# Mutating an antibody Fv against a tail assembly chaperone

The target is a tail assembly chaperone from Actinomycetes, or possibly one domain of it: MALLSKDQITAADDRKWEDVPVPEWGGTVRLLGMSGTERNAYQSSLVVLGHDGKPQRMNMADQLAKLVAKCLVGEDYERLFTDKEVKALGAKNGAVLERLGKIAQRLSGLRKEDMEDAEGKSEPTPSDASTTG

The starting binder is an antibody Fv: VH: EVQLQESGPSLVKPSQTLSLTCSVTGDSVTSTLWSWIRKFPGNKLEYMGYISSKGNAYYHPSLKSRISITRDTSKNQHYLQLSSVTTEDTATYYCANSSLEYWGEGTLVTVSA VL: DIVLTQSPATLSVTPGDSVSLSCRASQSVTNNLHWYQQKSHESPRLLIKYATELLSGIPSRFSGSGSGTDFTLSINSVETEDFGMYFCQQSRQRIKTFGGGTKLEIK

Computed backbone of the complex, before any changes:
């Protein structure tokens, strides 16, 4: 198998998507997996400053709504909810958001443990490759 | 009911830019994505790309250096431009909606000296 | 890049025959496989969406089956208006691809 060129890598359509029935909402929605840039932005957004000024993780309900908002798209693969509209999405049925969030995780290559970690101190700083070992 | 109609020149010289218009009625050009497809002699269909409801275009990798899809929301039209054409670009060009359920009638474009 | 291979390239039949047309994908498209008919001088007509869903107004003699990589369009008792080209199309990627087509012609 020959190695891919830069042009072939750039041109490849590598983002996965899936149409998901949501009977609770009376229809079907589309989820598009995040790009690498979007995934990094999402993961960075999960760390917020606490009252003591130290980093802490966003609560699980807010994490889930933000994840779904990043992935929920229309027929044209454009996001239906912006980052500023996450609260409106978070007001929807929690079981539905959890179901959609699991699919969004799979499409985006996110580990479930990273989504549910409440400790908030897994920093991918200068020792990034060594922290997994 | 959604209706689409392609328009533009039927003959284009090699090295020139092919320019086509798709006029949309019964729906807004901003409501969903709109596609361009072409059919070559010999019955080969090629999806060329689309323009999204927000005006963002996405193209087939083999055409990316030569293709442009744009729109004019006030005229409810979207446009195809294909630069540096050769005789191999001779085809019937169609526009279609997001699900590829509604197609225009198609317009034959011949690239010939 | 998902390649769709249709077989046979040409299928010659007599009206009343039942036929099956094959579409094979180079990788799984799940159920994101659609079937079109195109007669001479006409635009493609969507017959079946999502492998099995017959569009409104399409005769019930048409049916689709399959998932993943292997798909079949079946026509039970071909009628004279059914002759023409048939294409499969995948929507698993944002850039769609079409099969090379099967020509259904009168024997």
């Amino acid at each position: 198998m020959a190695l891919l060129s830069k042009d072939q890598i750039t041109a490849a359509d590598d983002r996965k998507w899936e149409d998901v029935p949501v009977p609770e909402w009376g229809g079907t929605v589309r989820l598009l997996g995040m790009s690498g840039t979007e995934r990094n932005a999402y993961q960075s957004s999960l760390v917020v400053l606490g009252h003591d000024g130290k980093p802490q993780r966003m609560n699980m309900a807010d994490q889930l709504a933000k994840l779904v908002a990043k992935c929920l798209v229309g027929e044209d693969y454009e996001r239906l909810f912006t980052d500023k509209e996450v609260k409106a999405l978070g007001a929807k049925n929690g079981a539905v958001l959890e179901r959609l969030g699991k699919i969004a995780q799979r499409l985006s290559g996110l580990r479930k443990e990273d989504m549910e970690d409440a400790e908030g101190k897994s920093e991918p700083t200068p020792s990034d490759a060594s922290t997994t070992g | 009911e959604v209706q689409l109609q392609e328009s533009g020149p039927s003959l284009v010289k090699p090295s020139q830019t092919l320019s086509l218009t798709c006029s949309v009625t019964g729906d807004s050009v901003t409501s969903t994505l709109w596609s361009w497809i072409r059919k070559f002699p010999g019955n080969k269909l090629e999806y060329m790309g689309y323009i999204s409801s927000k005006g963002n275009a996405y193209y087939h990798p083999s055409l990316k250096s030569r293709i442009s899809i744009t729109r004019d929301t006030s005229k409810n039209q979207h446009y195809l431009q294909l630069s540096s054409v050769t005789t191999e670009d001779t085809a019937t060009y169609y526009c279609a909606n997001s699900s590829l359920e509604y197609w225009g009638e198609g317009t034959l474009v011949t690239v010939s000296a | 890049d998902i390649v769709l291979t249709q077989s046979p390239a040409t299928l010659s039949v007599t009206p009343g025959d039942s036929v099956s047309l094959s579409c094979r994908a180079s990788q799984s498209v799940t159920n994101n496989l659609h079937w079109y008919q195109q007669k001479s001088h006409e635009s493609p007509r969507l017959l079946i969406k999502y492998a099995t869903e017959l569009l409104s107004g399409i005769p019930s003699r048409f049916s689709g089956s399959g998932s993943g990589t292997d798909f079949t369009l079946s026509i039970n008792s071909v009628e004279t208006e059914d002759f023409g080209m048939y294409f499969c199309q995948q929507s698993r990627q944002r850039i769609k691809t079409f099969g090379g087509g099967t020509k259904l012609e009168i024997k």

Binder residues are marked HC (heavy chain) or LC (light chain) and numbered sequentially along each chain, rather than by an antibody scheme. Unmarked residues belong to the target. All structures and binding effects here are computed predictions, with no laboratory measurement behind them.

The site centers on an acidic loop containing E75, D76, Y77 and E78. Nearby are A11 in a helix, D13 in another loop, and the strand residues W17 and D19. Initially, the HC mostly engages the acidic loop, while LC CDR3 reaches D13, W17 and Y77. Each variant is compared with the parent sequence, the best design up to that point.

## HC K54T

Changing K to T at HC position 54 lowers predicted affinity. The CDR2 lysine packs against E78, and with threonine the model cannot place the antibody confidently. A short, neutral side chain probably offers this acidic neighbor less than a long, positive one.

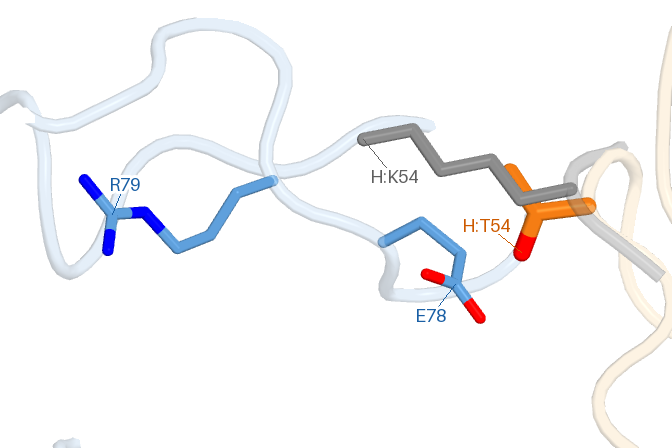
HC K54T beside E78 and R79, with the old side chain in gray, the new one in orange and target residues in blue. Each close-up shows one of several predicted models, with close polar atoms joined by dashes; the text counts only contacts that most of the models share.

## HC K54H and S98N

With K to H at HC position 54 and S to N at HC position 98, the variant underperforms in silico. Its binding geometry is uncertain. Histidine, like threonine, lacks lysine's reach and dependable charge, while asparagine may disturb the hydrogen bond and packing between HC S98, in CDR3, and E75. Either could be responsible.

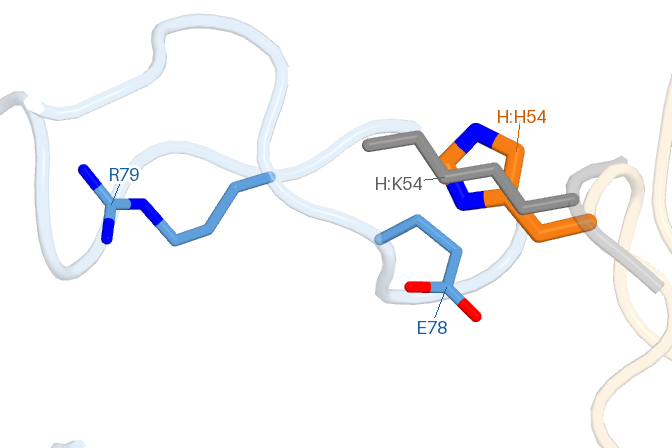
HC K54H near E78 and R79.

## HC S53G and LC K96I

Pairing S to G at HC position 53 with K to I at LC position 96 makes the Fv far less likely to bind, by the model. No reliable pose emerges. HC S53 hydrogen-bonds to D76 through both backbone and side chain, and LC K96 hydrogen-bonds to Y77. Neither replacement has a polar side chain, and glycine may also loosen HC CDR2.

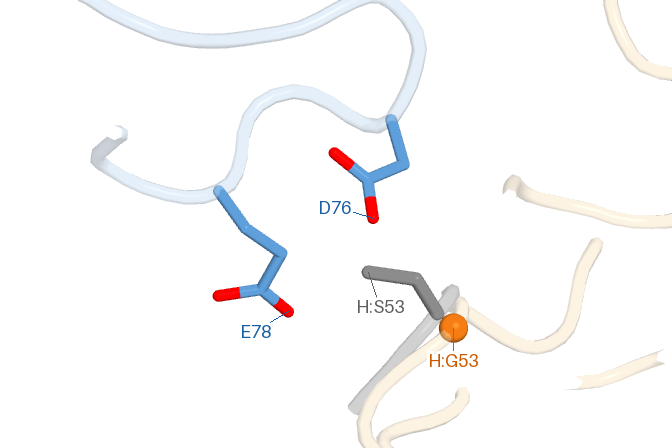
HC S53G overlaid on the parent pose, with D76 and E78.

## HC S52A and S53N

Mutating S to A at HC position 52 and S to N at HC position 53 sharply decreases predicted affinity. In the parent, HC S52 sits against D76 and E78 and hydrogen-bonds to the latter. Alanine lacks the necessary hydroxyl, and asparagine may fit D76 differently. With no dependable structure, both explanations remain tentative.

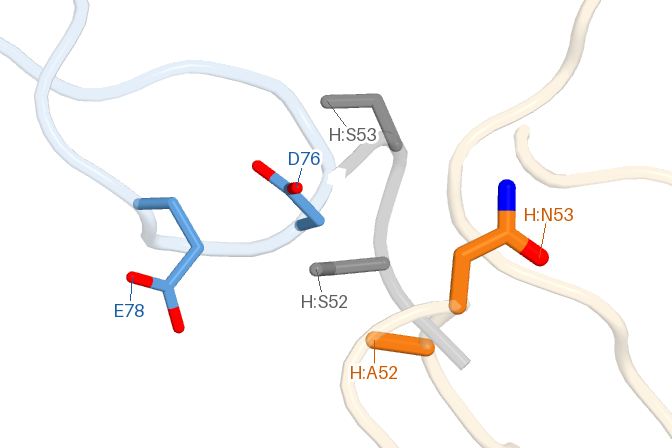
HC S52A and S53N alongside D76 and E78.

## HC Y58E

Going from Y to E at HC position 58 gives lower predicted affinity. This CDR2 tyrosine hydrogen-bonds to D13. Glutamate would bring a negative charge toward that aspartate, so repulsion is a plausible cause, though the variant's pose is unresolved.

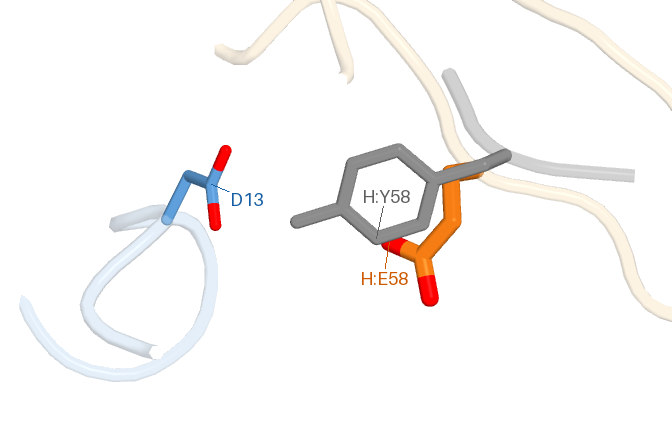
HC Y58E next to D13.

## LC N32Y and R92K

Combining N to Y at LC position 32 with R to K at LC position 92 greatly increases predicted affinity. Where the CDR1 asparagine only grazes W17, tyrosine packs against it and hydrogen-bonds to D19. LC K92 keeps the backbone hydrogen bond to W17 but loses arginine's additional bond to that residue's backbone.

Elsewhere, LC R94 gains packing on D13, HC S98 stops packing on E75, and LC K96 loses its bond to Y77. The tyrosine looks like the main contributor, but it is not tested alone. Both mutations enter the parent sequence.

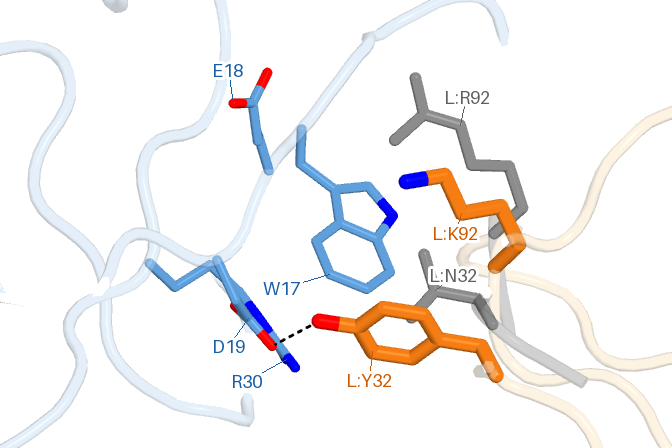
LC N32Y and R92K with W17, E18, D19 and R30.

## HC L33M

An L to M mutation at HC position 33 outperforms the parent in silico and is carried forward. The CDR1 leucine packs on D76 and Y77, whereas methionine contacts only D76. However, HC Y50 now packs on D76 and hydrogen-bonds to its backbone, and HC Y58 bonds to E78, while LC R94 gives up its packing on D13. Flexible, unbranched methionine may let its neighbors settle better against the loop.

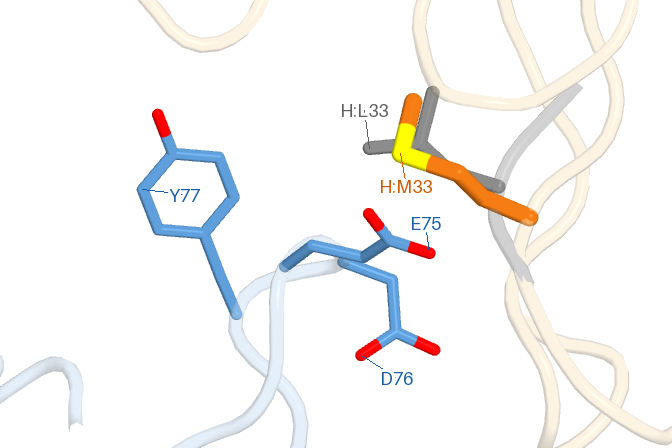
HC L33M beside E75, D76 and Y77.

## LC T30K and N31K

Introducing T to K at LC position 30 and N to K at LC position 31 leaves predicted affinity essentially unchanged. Neither CDR1 position touches the target consistently, before or after. Positive charge without a partner seems to add little, and the parent stays.

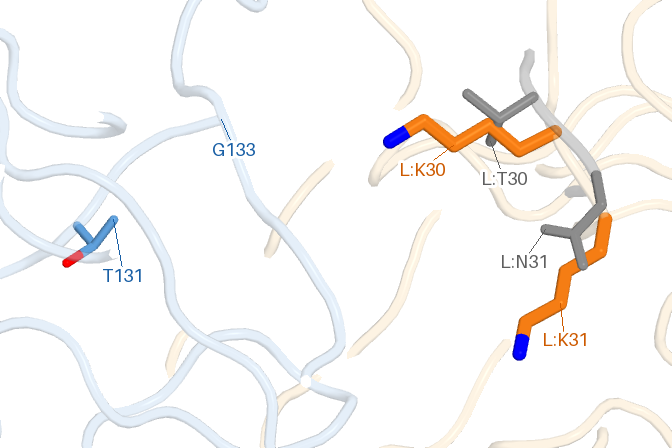
LC T30K and N31K, with T131 and G133.

## HC S52I and S98D, LC S91A and R94S

This variant carries S to I at HC position 52, S to D at HC position 98, S to A at LC position 91 and R to S at LC position 94. Predicted affinity falls steeply, and no convincing pose remains.

Isoleucine cannot supply the HC S52 hydrogen bond to E78, and aspartate may repel E75. LC S91 only brushes W17 and Y77, but shortening LC R94 likely sacrifices its packing on Y77. The individual costs are unknown.

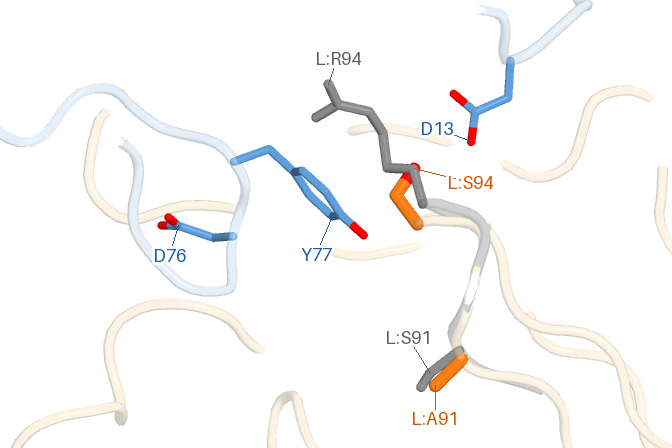
LC R94S and S91A superimposed on the parent pose near D13, D76 and Y77.

## HC S53R

Swapping S to R at HC position 53 performs about as well as the parent in silico. Arginine keeps the backbone bond to D76 and forms a salt bridge with it. It also packs on D76 and E78 and hydrogen-bonds to the backbones of E78 and R79. These richer contacts do not explain the flat result, and the parent keeps serine.

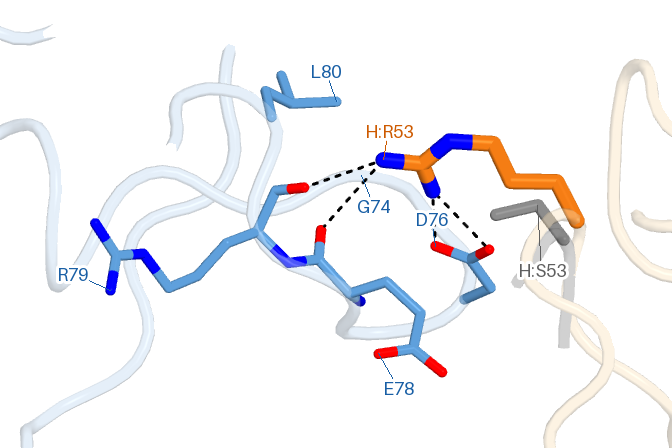
HC S53R among G74, D76, E78, R79 and L80.

## HC Y50R and S52T, LC Y32W and I95R

The mutations are Y to R at HC position 50, S to T at HC position 52, Y to W at LC position 32 and I to R at LC position 95. Together they make binding much less likely, by the model, which finds no trustworthy arrangement.

Both tyrosines have partners to lose: D76 for HC Y50, and W17 and D19 for LC Y32. Threonine's extra methyl may also crowd the D76 and E78 contacts. LC I95 has no lasting contact to give up.

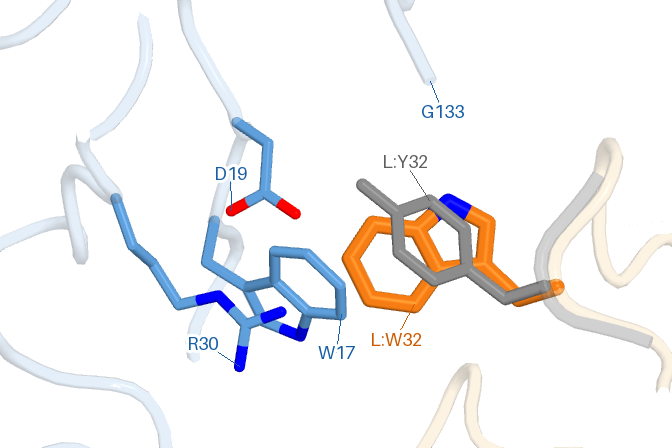
LC Y32W laid over the parent pose, with W17, D19 and R30.

## HC S53R, LC K92R, Q93K and K96P

Here S to R at HC position 53 joins K to R at LC position 92, Q to K at LC position 93 and K to P at LC position 96. Predicted affinity is higher, and all four pass into the parent sequence.

HC R53 makes the same contacts as before. The restored LC R92 adds packing on W17 and a bond to its backbone. LC K93 packs on D13 and hydrogen-bonds to its backbone, where glutamine only skims D13 and Y77. LC position 96 has no stable contact as either residue. Since HC S53R alone is neutral, the gain probably depends on the LC mutations.

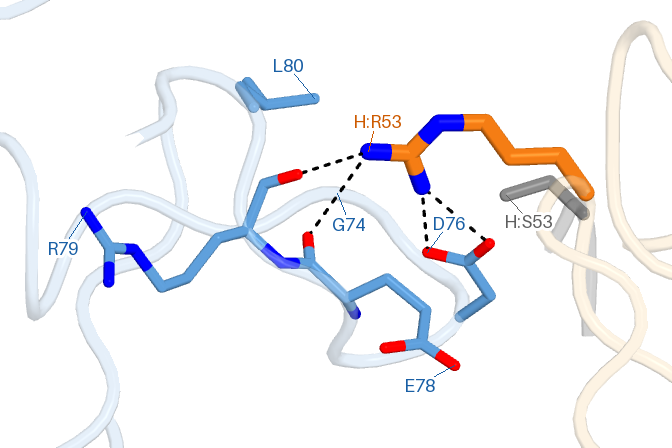
HC S53R with the loop residues G74, D76, E78, R79 and L80.

## HC T32H, R53V and N56R, LC S91R

With T to H at HC position 32, R to V at HC position 53, N to R at HC position 56 and S to R at LC position 91, predicted affinity is much lower.

Several contacts look attractive. HC H32 keeps the bond to E75 and adds packing, HC R56 turns a hydrogen bond with E78 into a salt bridge, and LC R91 engages W17 and Y77. But HC V53 retains only packing and a backbone bond at D76, and the whole pose shifts. Despite other new contacts, LC Y32 loses its bond to D19, LC R92 its backbone bond to W17, and HC K54 a bond to the R79 backbone. The rearrangement may cost more than it gains.

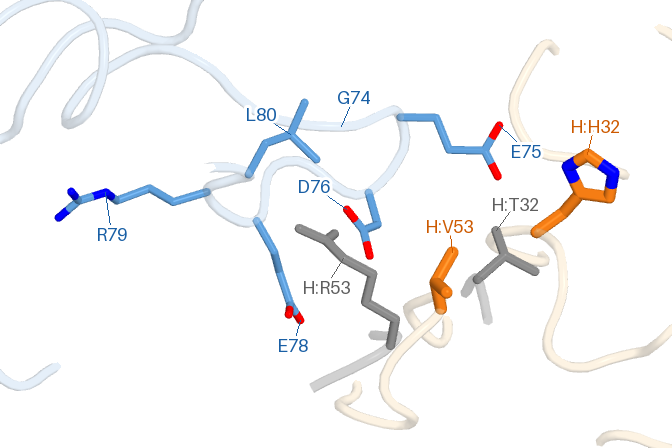
HC R53V and T32H near E75, D76, E78 and R79.

## HC S98Y, LC S91Y, K93R and R94M

Changing S to Y at both HC position 98 and LC position 91, K to R at LC position 93 and R to M at LC position 94 underperforms badly in silico. The model cannot settle on a pose. Tyrosines may be too bulky beside E75 and W17, while the other mutations may upset the contacts of LC K93 and R94 with D13 and Y77.

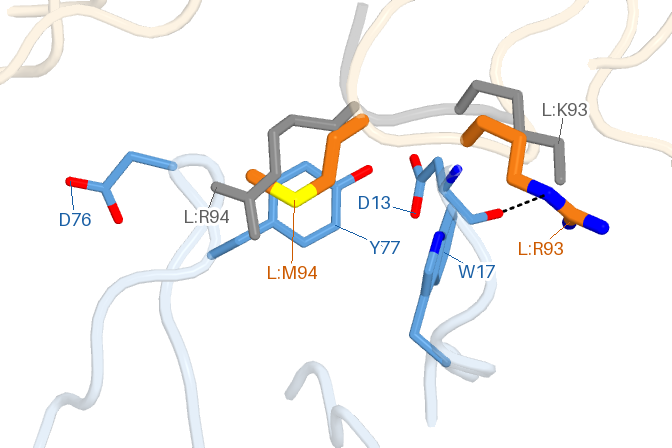
LC R94M and K93R beside D13, W17, D76 and Y77.

## What the predictions favor

The best design overall carries HC L33M and S53R with LC N32Y, Q93K and K96P: VH: EVQLQESGPSLVKPSQTLSLTCSVTGDSVTSTMWSWIRKFPGNKLEYMGYISRKGNAYYHPSLKSRISITRDTSKNQHYLQLSSVTTEDTATYYCANSSLEYWGEGTLVTVSA VL: DIVLTQSPATLSVTPGDSVSLSCRASQSVTNYLHWYQQKSHESPRLLIKYATELLSGIPSRFSGSGSGTDFTLSINSVETEDFGMYFCQQSRKRIPTFGGGTKLEIK

Its predicted affinity is far higher than that of the starting Fv, and its interface is modelled with confidence.

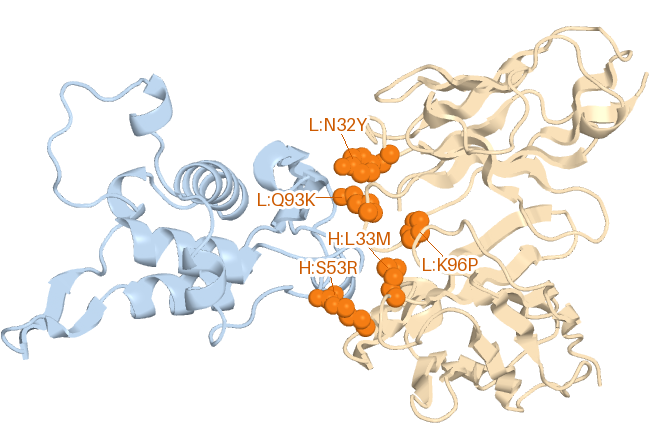
The final complex, with the target in pale blue, the binder in pale orange and side chains that differ from the start as orange spheres.

On the acidic loop, the predictions favor hydrogen-bonding and basic side chains, supported by packing. HC T32 and S98 serve E75, while flexible HC M33 and aromatic HC Y50 cover D76. Small HC S52, long HC K54, polar HC N56 and aromatic HC Y58 surround E78. HC position 53 accepts serine or arginine.

On the LC side, the model prefers tyrosine at position 32 to span W17 and D19. Long, basic side chains at LC positions 92 to 94 engage W17, D13 and Y77, with many of the hydrogen bonds involving backbone atoms.

The predictions argue against shortening HC K54 or placing acids opposite the target's acids. Every variant replacing HC S52, HC S98, LC S91 or LC R94 also fares worse, though always alongside other mutations. Extra positive charge is no guarantee: it appears most useful where it reaches a partner and leaves the existing pose intact.